Substitutions in a minibinder against a Bacteroidota octanoyltransferase

A helical tyrosine marks the site on this octanoyltransferase from Bacteroidota, lying among small hydrophobic side chains with charged residues around them. All structures and outcomes here are model predictions, not experimental results.

Target sequence: MESFRYHDLGRIAYADALEYQTAAFEVLLDAKATGKKEDNQLFFCEHLPVLTIGKSGKDSNLLIPEETLRERGVSFYHINRGGDITYHGPGQITGYPVFDLEYWNLGLKQYIHMLEETIIRFLSLYDLKGERLEGATGVWLDPEVPGRARKICAIGVKSSRFVTMHGFALNINTDLSYFSLINPCGFTDKGVTSLAMELGVPQDFELAKSQLRSIFMEIFA

Starting minibinder: MFSASQRRVLSALAEIWITLLLRRSGLSDGVQARVRRRLERKVERFLRRLSRASAGSSESEEEIRRRSSRSLRRFVRRQYRREVRRARRQ

Modelled complex:
Amino acid sequence: MESFRYHDLGRIAYADALEYQTAAFEVLLDAKATGKKEDNQLFFCEHLPVLTIGKSGKDSNLLIPEETLRERGVSFYHINRGGDITYHGPGQITGYPVFDLEYWNLGLKQYIHMLEETIIRFLSLYDLKGERLEGATGVWLDPEVPGRARKICAIGVKSSRFVTMHGFALNINTDLSYFSLINPCGFTDKGVTSLAMELGVPQDFELAKSQLRSIFMEIFA
Amino acid sequence: MFSASQRRVLSALAEIWITLLLRRSGLSDGVQARVRRRLERKVERFLRRLSRASAGSSESEEEIRRRSSRSLRRFVRRQYRREVRRARRQ
């Protein structure tokens, strides 16, 4: 039996993917409550443009009116999770590991570390040094260089009894101008980037997904 | 027609939904197994119908997938309710 099942959902609305991961999350929770085993699931997708704001997010973190979002074709959702505002859209690999961490004997901090490691190894295929930044979950480039710290992958998870949902958003060919619509945690002294921006040309999105999937399979074996 | 990849994704989603519904049904394990088998057969037939209905469509592959996924979810819920009622009468 594989440690997890993989699904590439393709380009999909945020609400639809949320429904799928919620169902998988509830299957694992229910199975755990009754001592039964069910499969861990990994969903990759690419969202239509969307901003999401979590339970502890502030209206001030959205920098423009919601009417302007609709005019630009950007969906907006308040979601009942911890955390701040973020962006998903075309060119971004969004990944949702719905895992029972006890399969690997992991705590939540170890899990986040392994997600970061996955992205760091992916970046090394492109000769980029991804790094962790203390106090700011995600994968960064040049985090200790003043004025240059820039996030390439946002990581935000939720767990209940070691079952996870949500996950990561890795910028490959992402239109980074959408991040100017929000003030994410870490304020304005830190930027965002993408693989395409770092390498100077658009990247092969399907190849990037395939490479990332392979690294996931190695790390979460 | 669905690609093989699309068919696998839709089947996996149906499996997840059926599992969740049955685990919450209150039915015994034996009854759940029988209901699951019936639901799986119904899903197979339904996916064949959706695949045929998408042939010649002007919609993109993505649009077909979204619409098919929503239709499948609704179908699974309806058939689940019917099968549970049937099982409880027996």

The binder meets the site with its first and third helices. Each design is compared with the reference, the best design so far, and every substitution is in the binder.

Design 1. With glutamate in place of Ala12, lysine in place of Leu20 and isoleucine in place of Ser69, the complex is predicted to form far less readily. Glu12 and Lys20 make salt bridges to target Arg5 and Glu26, while Ile69 trades a hydrogen bond to target Tyr20 for nonpolar contact. The new charge pairs evidently cannot offset the costs.

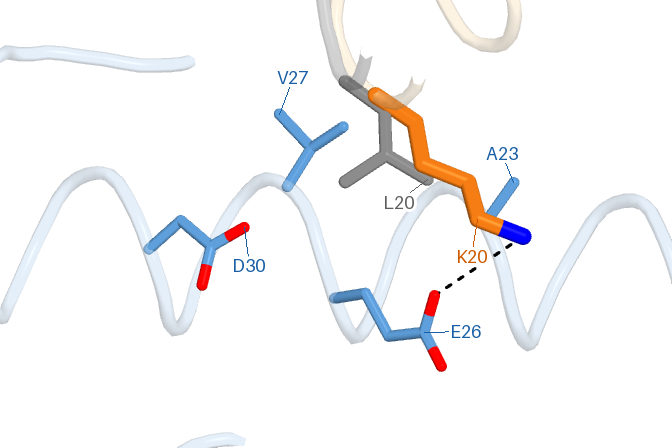
Lysine in place of Leu20 near target Glu26 and Val27, with the old side chain gray, the new one orange and target residues blue. Here and below, any dashes link polar atoms that lie close in one sampled model; the description keeps to bonds found in a majority of the models.

Design 2. Glutamate in place of Arg65 greatly worsens predicted binding. Arg65, in the third helix, donates a hydrogen bond to the backbone of target Leu9. Glutamate cannot do so, which may explain why the model finds no reliable placement for the binder.

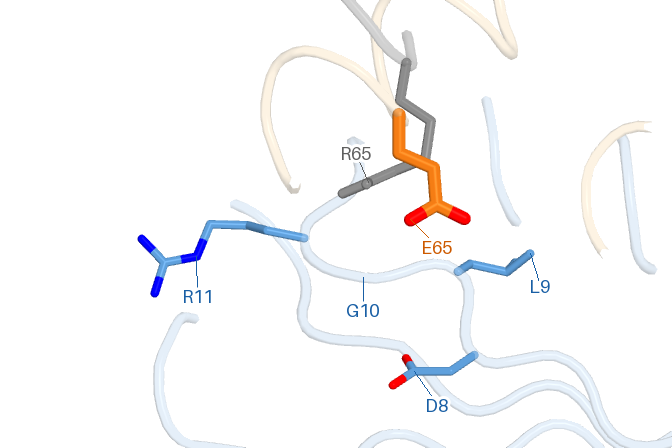
Glutamate in place of Arg65, with target Asp8, Leu9 and Arg11.

Design 3. The predicted affinity with leucine in place of Ile16 and isoleucine in place of Ser69 exceeds that of the reference. Leu16 keeps the first helix against target Ala23 and Ala24 but loses Phe43. Ile69 gives up the hydrogen bond to target Tyr20 and rests against Asp16, while the backbone of binder Val9 bonds to Tyr20 instead. Neither substitution can be credited alone, and both enter the new reference.

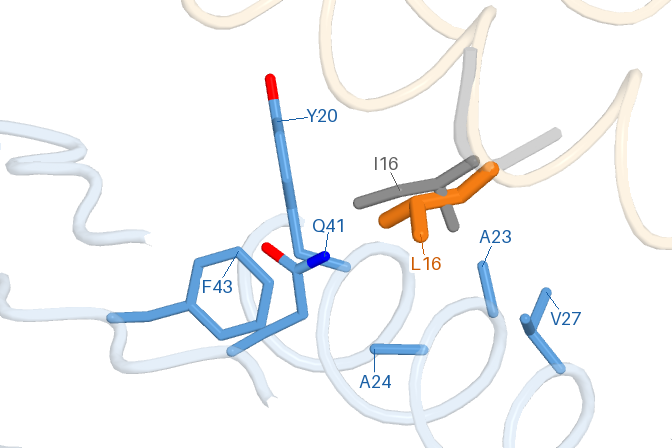
Leucine in place of Ile16, with target Ala23, Ala24 and Phe43.

Design 4. Introducing tyrosine in place of both Val9 and Arg23 is a large setback for predicted binding. Tyr9 moves from target Leu9 toward Ile12 and Asp16, losing the backbone hydrogen bond to Tyr20. Tyr23 reduces a salt bridge with target Glu38 to a hydrogen bond. Binder Arg65 also releases the target backbone, suggesting that the rings disturb the fit.

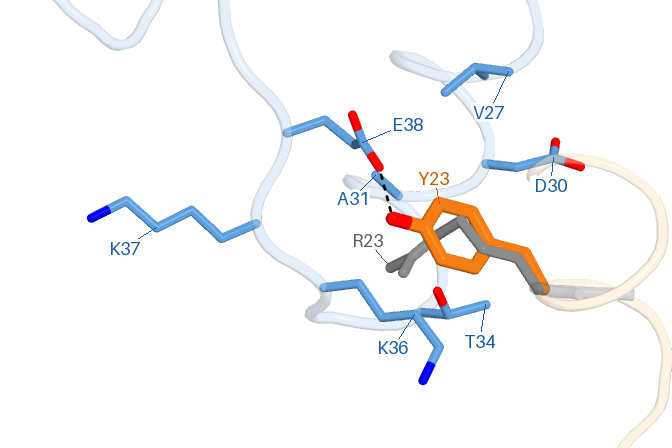
Tyrosine in place of Arg23, with target Asp30, Lys36 and Glu38.

Design 5. Relative to the reference, phenylalanine in place of Leu20 makes the predicted interaction much weaker. Leucine lies across target Glu26, Val27 and Asp30, whereas the ring reaches only Glu26, and binder Arg66 loses its salt bridge to target Asp16. Shape appears to matter here as well as hydrophobicity.

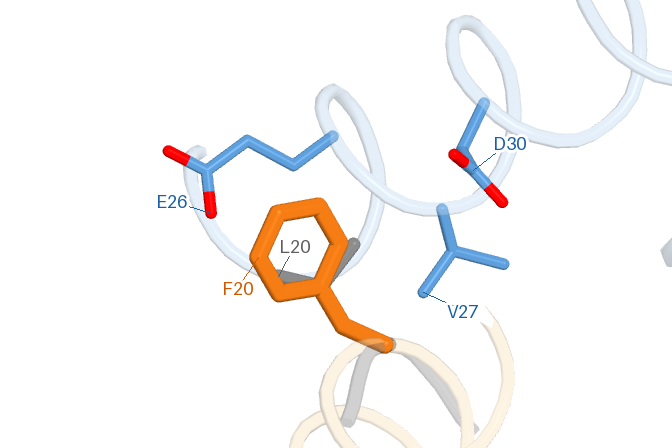
Phenylalanine in place of Leu20, with target Glu26, Val27 and Asp30.

Design 6. If the binder takes glutamate in place of both Leu13 and Leu16, and lysine in place of Ile69, the complex is expected to form far less readily. No dependable binding geometry emerges. The leucines cover target Tyr20, Ala23 and Ala24, where burying carboxylates near an already acidic helix is probably costly.

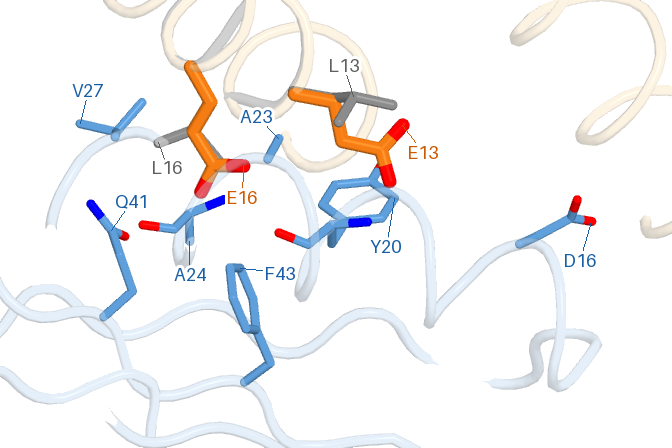
Glutamates in place of Leu13 and Leu16, laid onto the earlier pose, with target Tyr20, Ala23 and Ala24.

Design 7. Serine in place of Arg23 improves predicted binding. Arginine reaches target Ala31, Thr34 and Lys36 and pairs with Glu38; serine simply hydrogen-bonds to Asp30. Removing a long, flexible cation from beside target Lys36 may outweigh the lost salt bridge. This design becomes the reference.

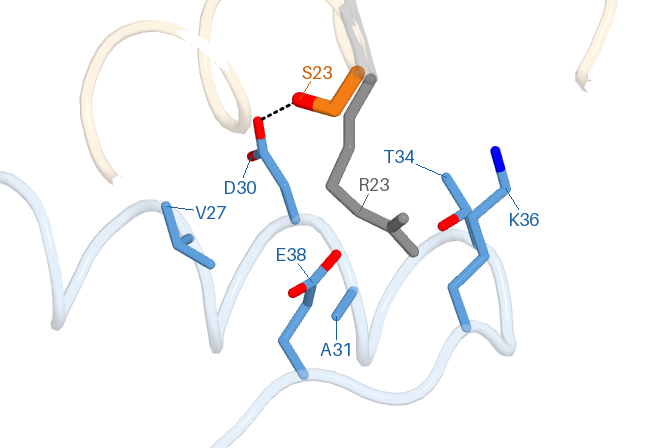
Serine in place of Arg23, with target Asp30, Lys36 and Glu38.

Design 8. With lysine in place of Leu16, alanine in place of Arg66 and glutamine in place of Ile69, predicted affinity trails the reference by a wide margin. The model cannot dock this binder with confidence. A charge at the nonpolar patch of target Ala23 and Ala24 is a plausible cause, but the salt bridge and nonpolar contact at target Asp16 are removed too.

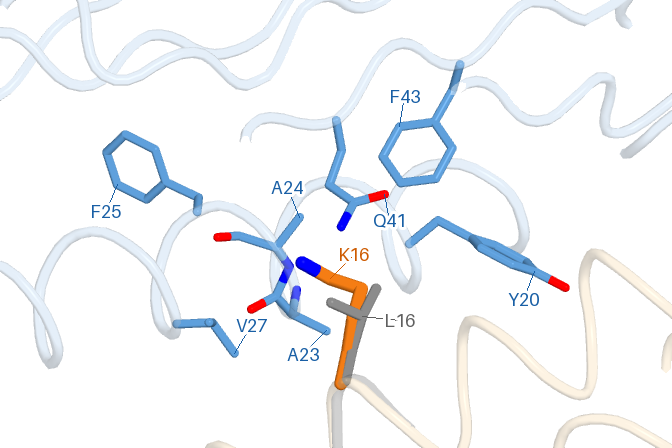
Lysine in place of Leu16, laid onto the earlier pose, with target Ala23, Ala24 and Phe43.

Design 9. Aspartate in place of Glu15, together with valine in place of Leu16, is a major setback for modelled binding. Asp15 loses the salt bridge to target Arg5, presumably for lack of reach. Val16 still meets target Ala23 and Ala24 and adds Tyr20, but the backbone bond from binder Val9 to that tyrosine disappears.

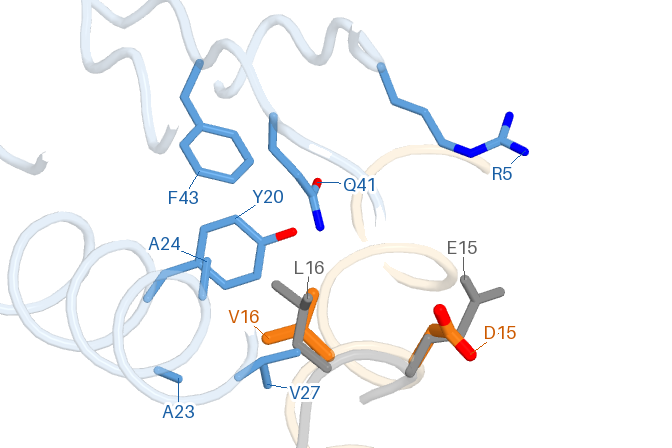
Valine in place of Leu16 and aspartate in place of Glu15, with target Arg5, Ala23 and Ala24.

Design 10. Phenylalanine in place of Leu13 and tryptophan in place of Arg65 make the predicted interaction much weaker. Phe13 stays on target Tyr20 but exchanges Glu19 for Leu9. Trp65 only grazes the target loop, without arginine's hydrogen bond to the Leu9 backbone. Binder Val9 loses its contacts, which suggests crowding.

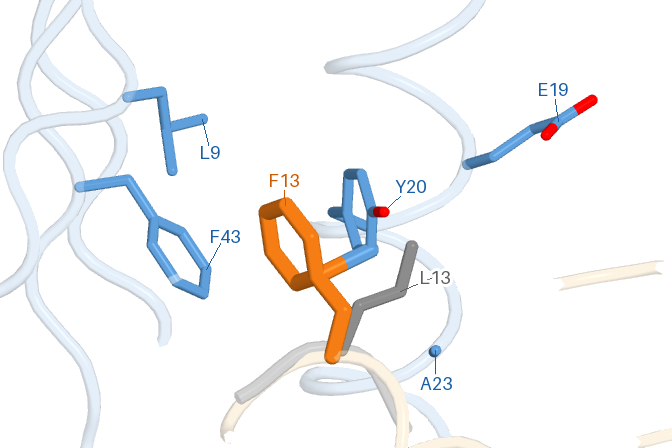
Phenylalanine in place of Leu13, with target Leu9, Glu19 and Tyr20.

Design 11. With histidine in place of Leu13 and phenylalanine in place of Leu20, the complex is predicted to form far less readily. His13 hydrogen-bonds to target Tyr20 and the Leu9 backbone, but the binder shifts. Phe20 touches only target Ala23, and binder Leu16 leaves Ala23 and Ala24. Since Phe20 is unfavorable alone, histidine's own effect is uncertain.

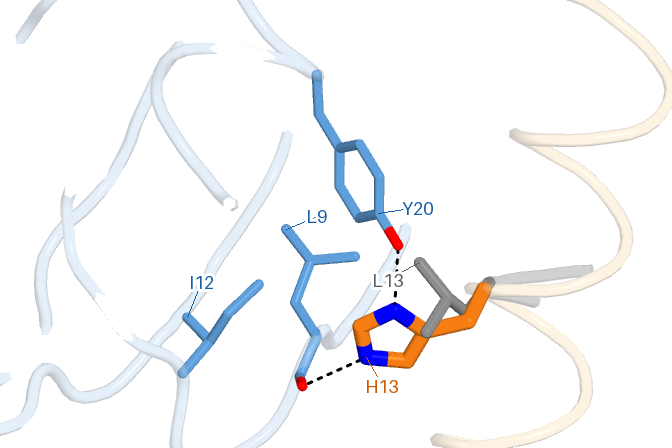
Histidine in place of Leu13, with the old binder laid onto the new pose beside target Leu9, Ile12 and Tyr20.

Design 12. Alanine in place of Leu20, threonine in place of Val31 and lysine in place of Arg73 sharply worsen computed binding. Binder position 31 has no lasting contact before or after, and Lys73 preserves the salt bridge to target Glu19. The likeliest cause is Ala20, which is too short to cover target Val27.

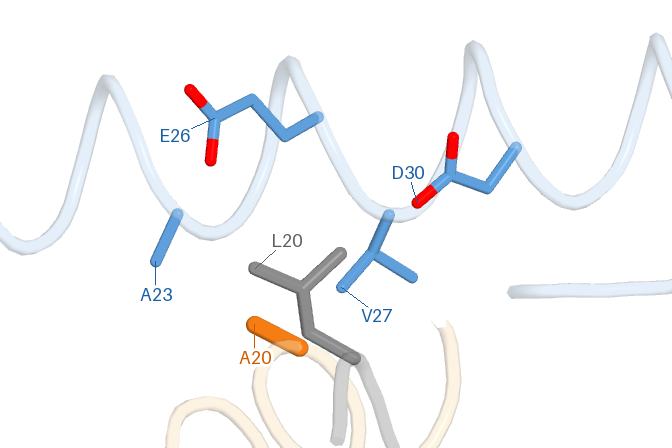
Alanine in place of Leu20, with target Ala23, Glu26 and Val27.

Design 13. The affinity expected from arginine in place of Gln32 and valine in place of Ile69 falls far below that of the reference. Arg32, in the second helix, brings positive charge near target Lys36. The shorter Val69 loses target Asp16, as does binder Arg66. Either repulsion or poorer packing could be responsible.

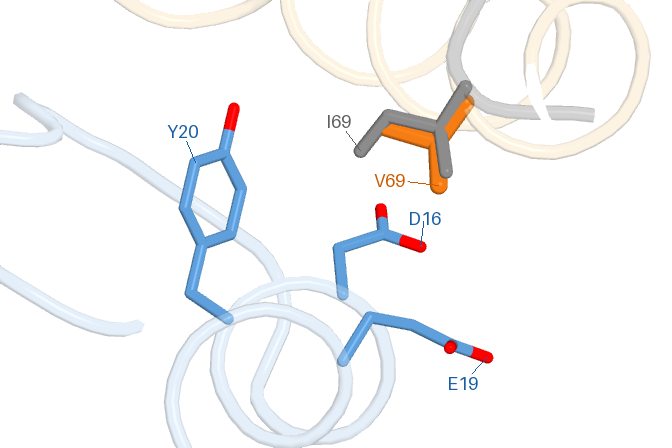
Valine in place of Ile69, with target Asp16, Glu19 and Tyr20.

Design 14. Introducing isoleucine in place of Ala12, lysine in place of Leu16 and arginine in place of Glu62 sets predicted binding back considerably. Ile12 and Arg62 retain contact with target His7 and Leu48, respectively. Lys16 leaves target Ala24 and pairs with Glu38, while binder Arg24 loses its bridge to target Glu26. The nonpolar patch again seems to suit lysine poorly.

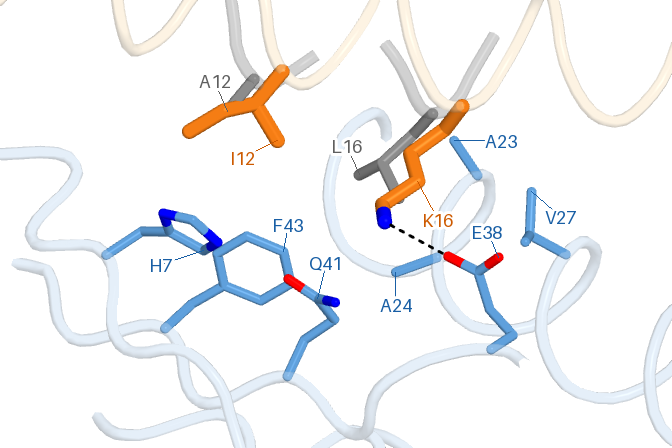
Lysine in place of Leu16 and isoleucine in place of Ala12, with target His7, Ala23 and Glu38.

Design 15. Serine in place of Arg66 leaves the predicted interaction about as strong as before. A hydrogen bond replaces the salt bridge to target Asp16, so the charge appears dispensable. The reference keeps arginine.

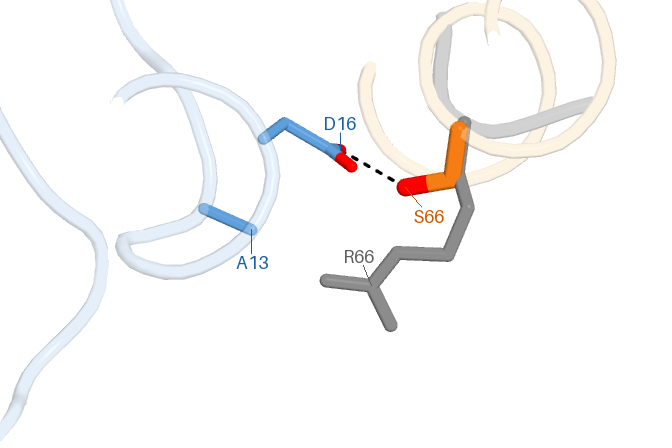
Serine in place of Arg66, with target Ala13 and Asp16.

Design 16. With lysine in place of Arg66, the complex is expected to form about as readily. Lysine maintains the salt bridge to target Asp16, which seems to accept various hydrogen-bond donors. The reference is unchanged.

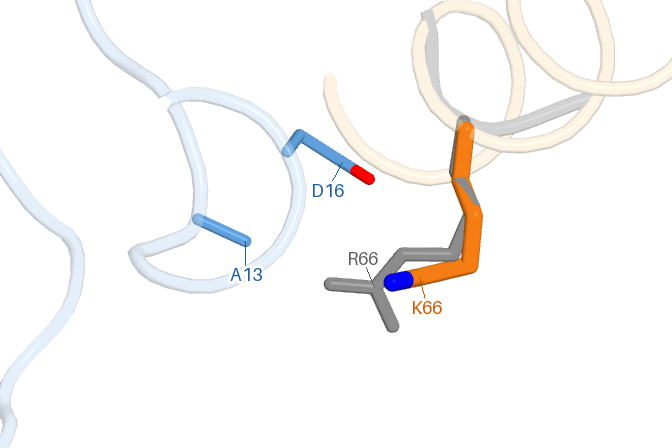
Lysine in place of Arg66, with target Ala13 and Asp16.

Design 17. With isoleucine in place of Leu20 and lysine in place of Arg73, predicted binding roughly holds. Ile20 retains target Glu26 and Val27, trading Asp30 for Ala23, and Lys73 still pairs with target Glu19. Both preserve the original chemistry, and neither is carried forward.

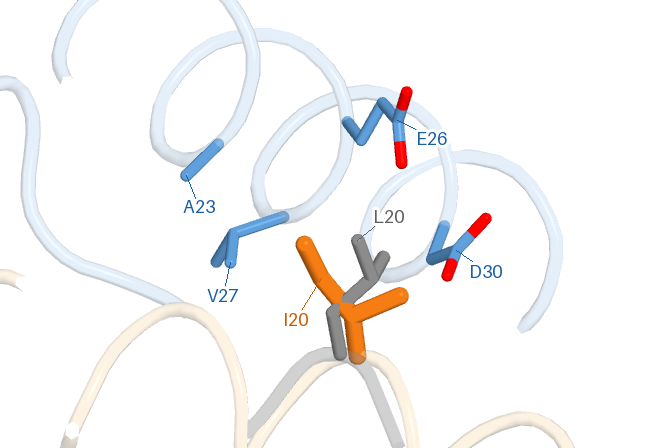
Isoleucine in place of Leu20, with target Ala23, Glu26 and Val27.

Design 18. The predicted affinity conferred by asparagine in place of Val9, histidine in place of Arg65 and serine in place of Arg66 exceeds that of the reference. Asn9 keeps valine's contacts and adds a hydrogen bond to the backbone of target Asp8, as does binder Ser5. His65 stays against target Ile12 but bonds to Tyr20 instead of the Leu9 backbone. Ser66 bonds to target Asp16; as it is neutral alone, the gain probably involves Asn9, His65 or both. All three are retained.

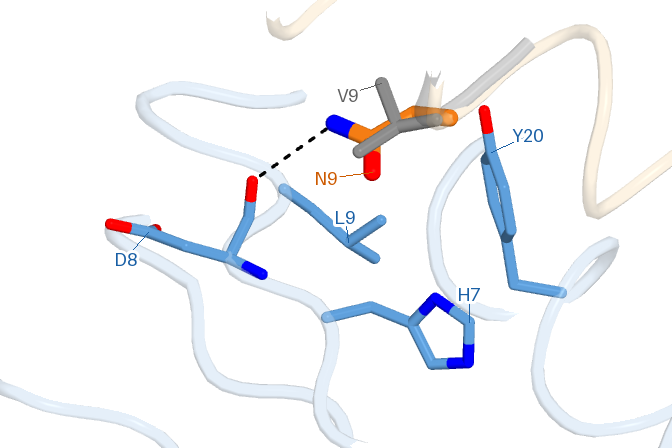
Asparagine in place of Val9, with target Asp8, Leu9 and Tyr20.

Design 18 is the best overall, with a confidently modelled interface and predicted binding far better than at the start. It carries Asn9, Leu16, Ser23, His65, Ser66 and Ile69.

Final sequence: MFSASQRRNLSALAELWITLLLSRSGLSDGVQARVRRRLERKVERFLRRLSRASAGSSESEEEIHSRSIRSLRRFVRRQYRREVRRARRQ

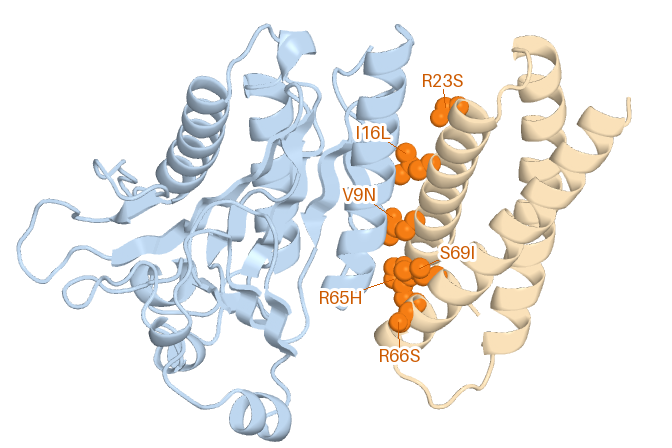
The final complex, target pale blue and binder pale orange, with side chains that differ from the start as orange spheres.

Against this target, the predictions favor medium-sized aliphatic side chains along the binder's first helix: Leu13 on target Tyr20, Leu16 on Ala23 and Ala24, and leucine or isoleucine at position 20 on Val27. Compact polar residues suit the margins, with binder Asn9 at the target Asp8 backbone, Ser23 at Asp30 and His65 at Tyr20. Target Asp16 accepts serine, lysine or arginine at binder position 66, with Ile69 alongside. Salt bridges ring the core, from binder Glu15 to target Arg5, Arg24 to Glu26 and Asp30, and a basic residue at 73 to Glu19.

The predictions disfavor phenylalanine at binder position 20 and glutamate at 65. Evidence from combined substitutions also argues against charges at 13, 16 or 20, large rings at 9, 13, 23 or 65, shorter side chains at 15, 16, 20 or 69, and positive charge near target Lys36.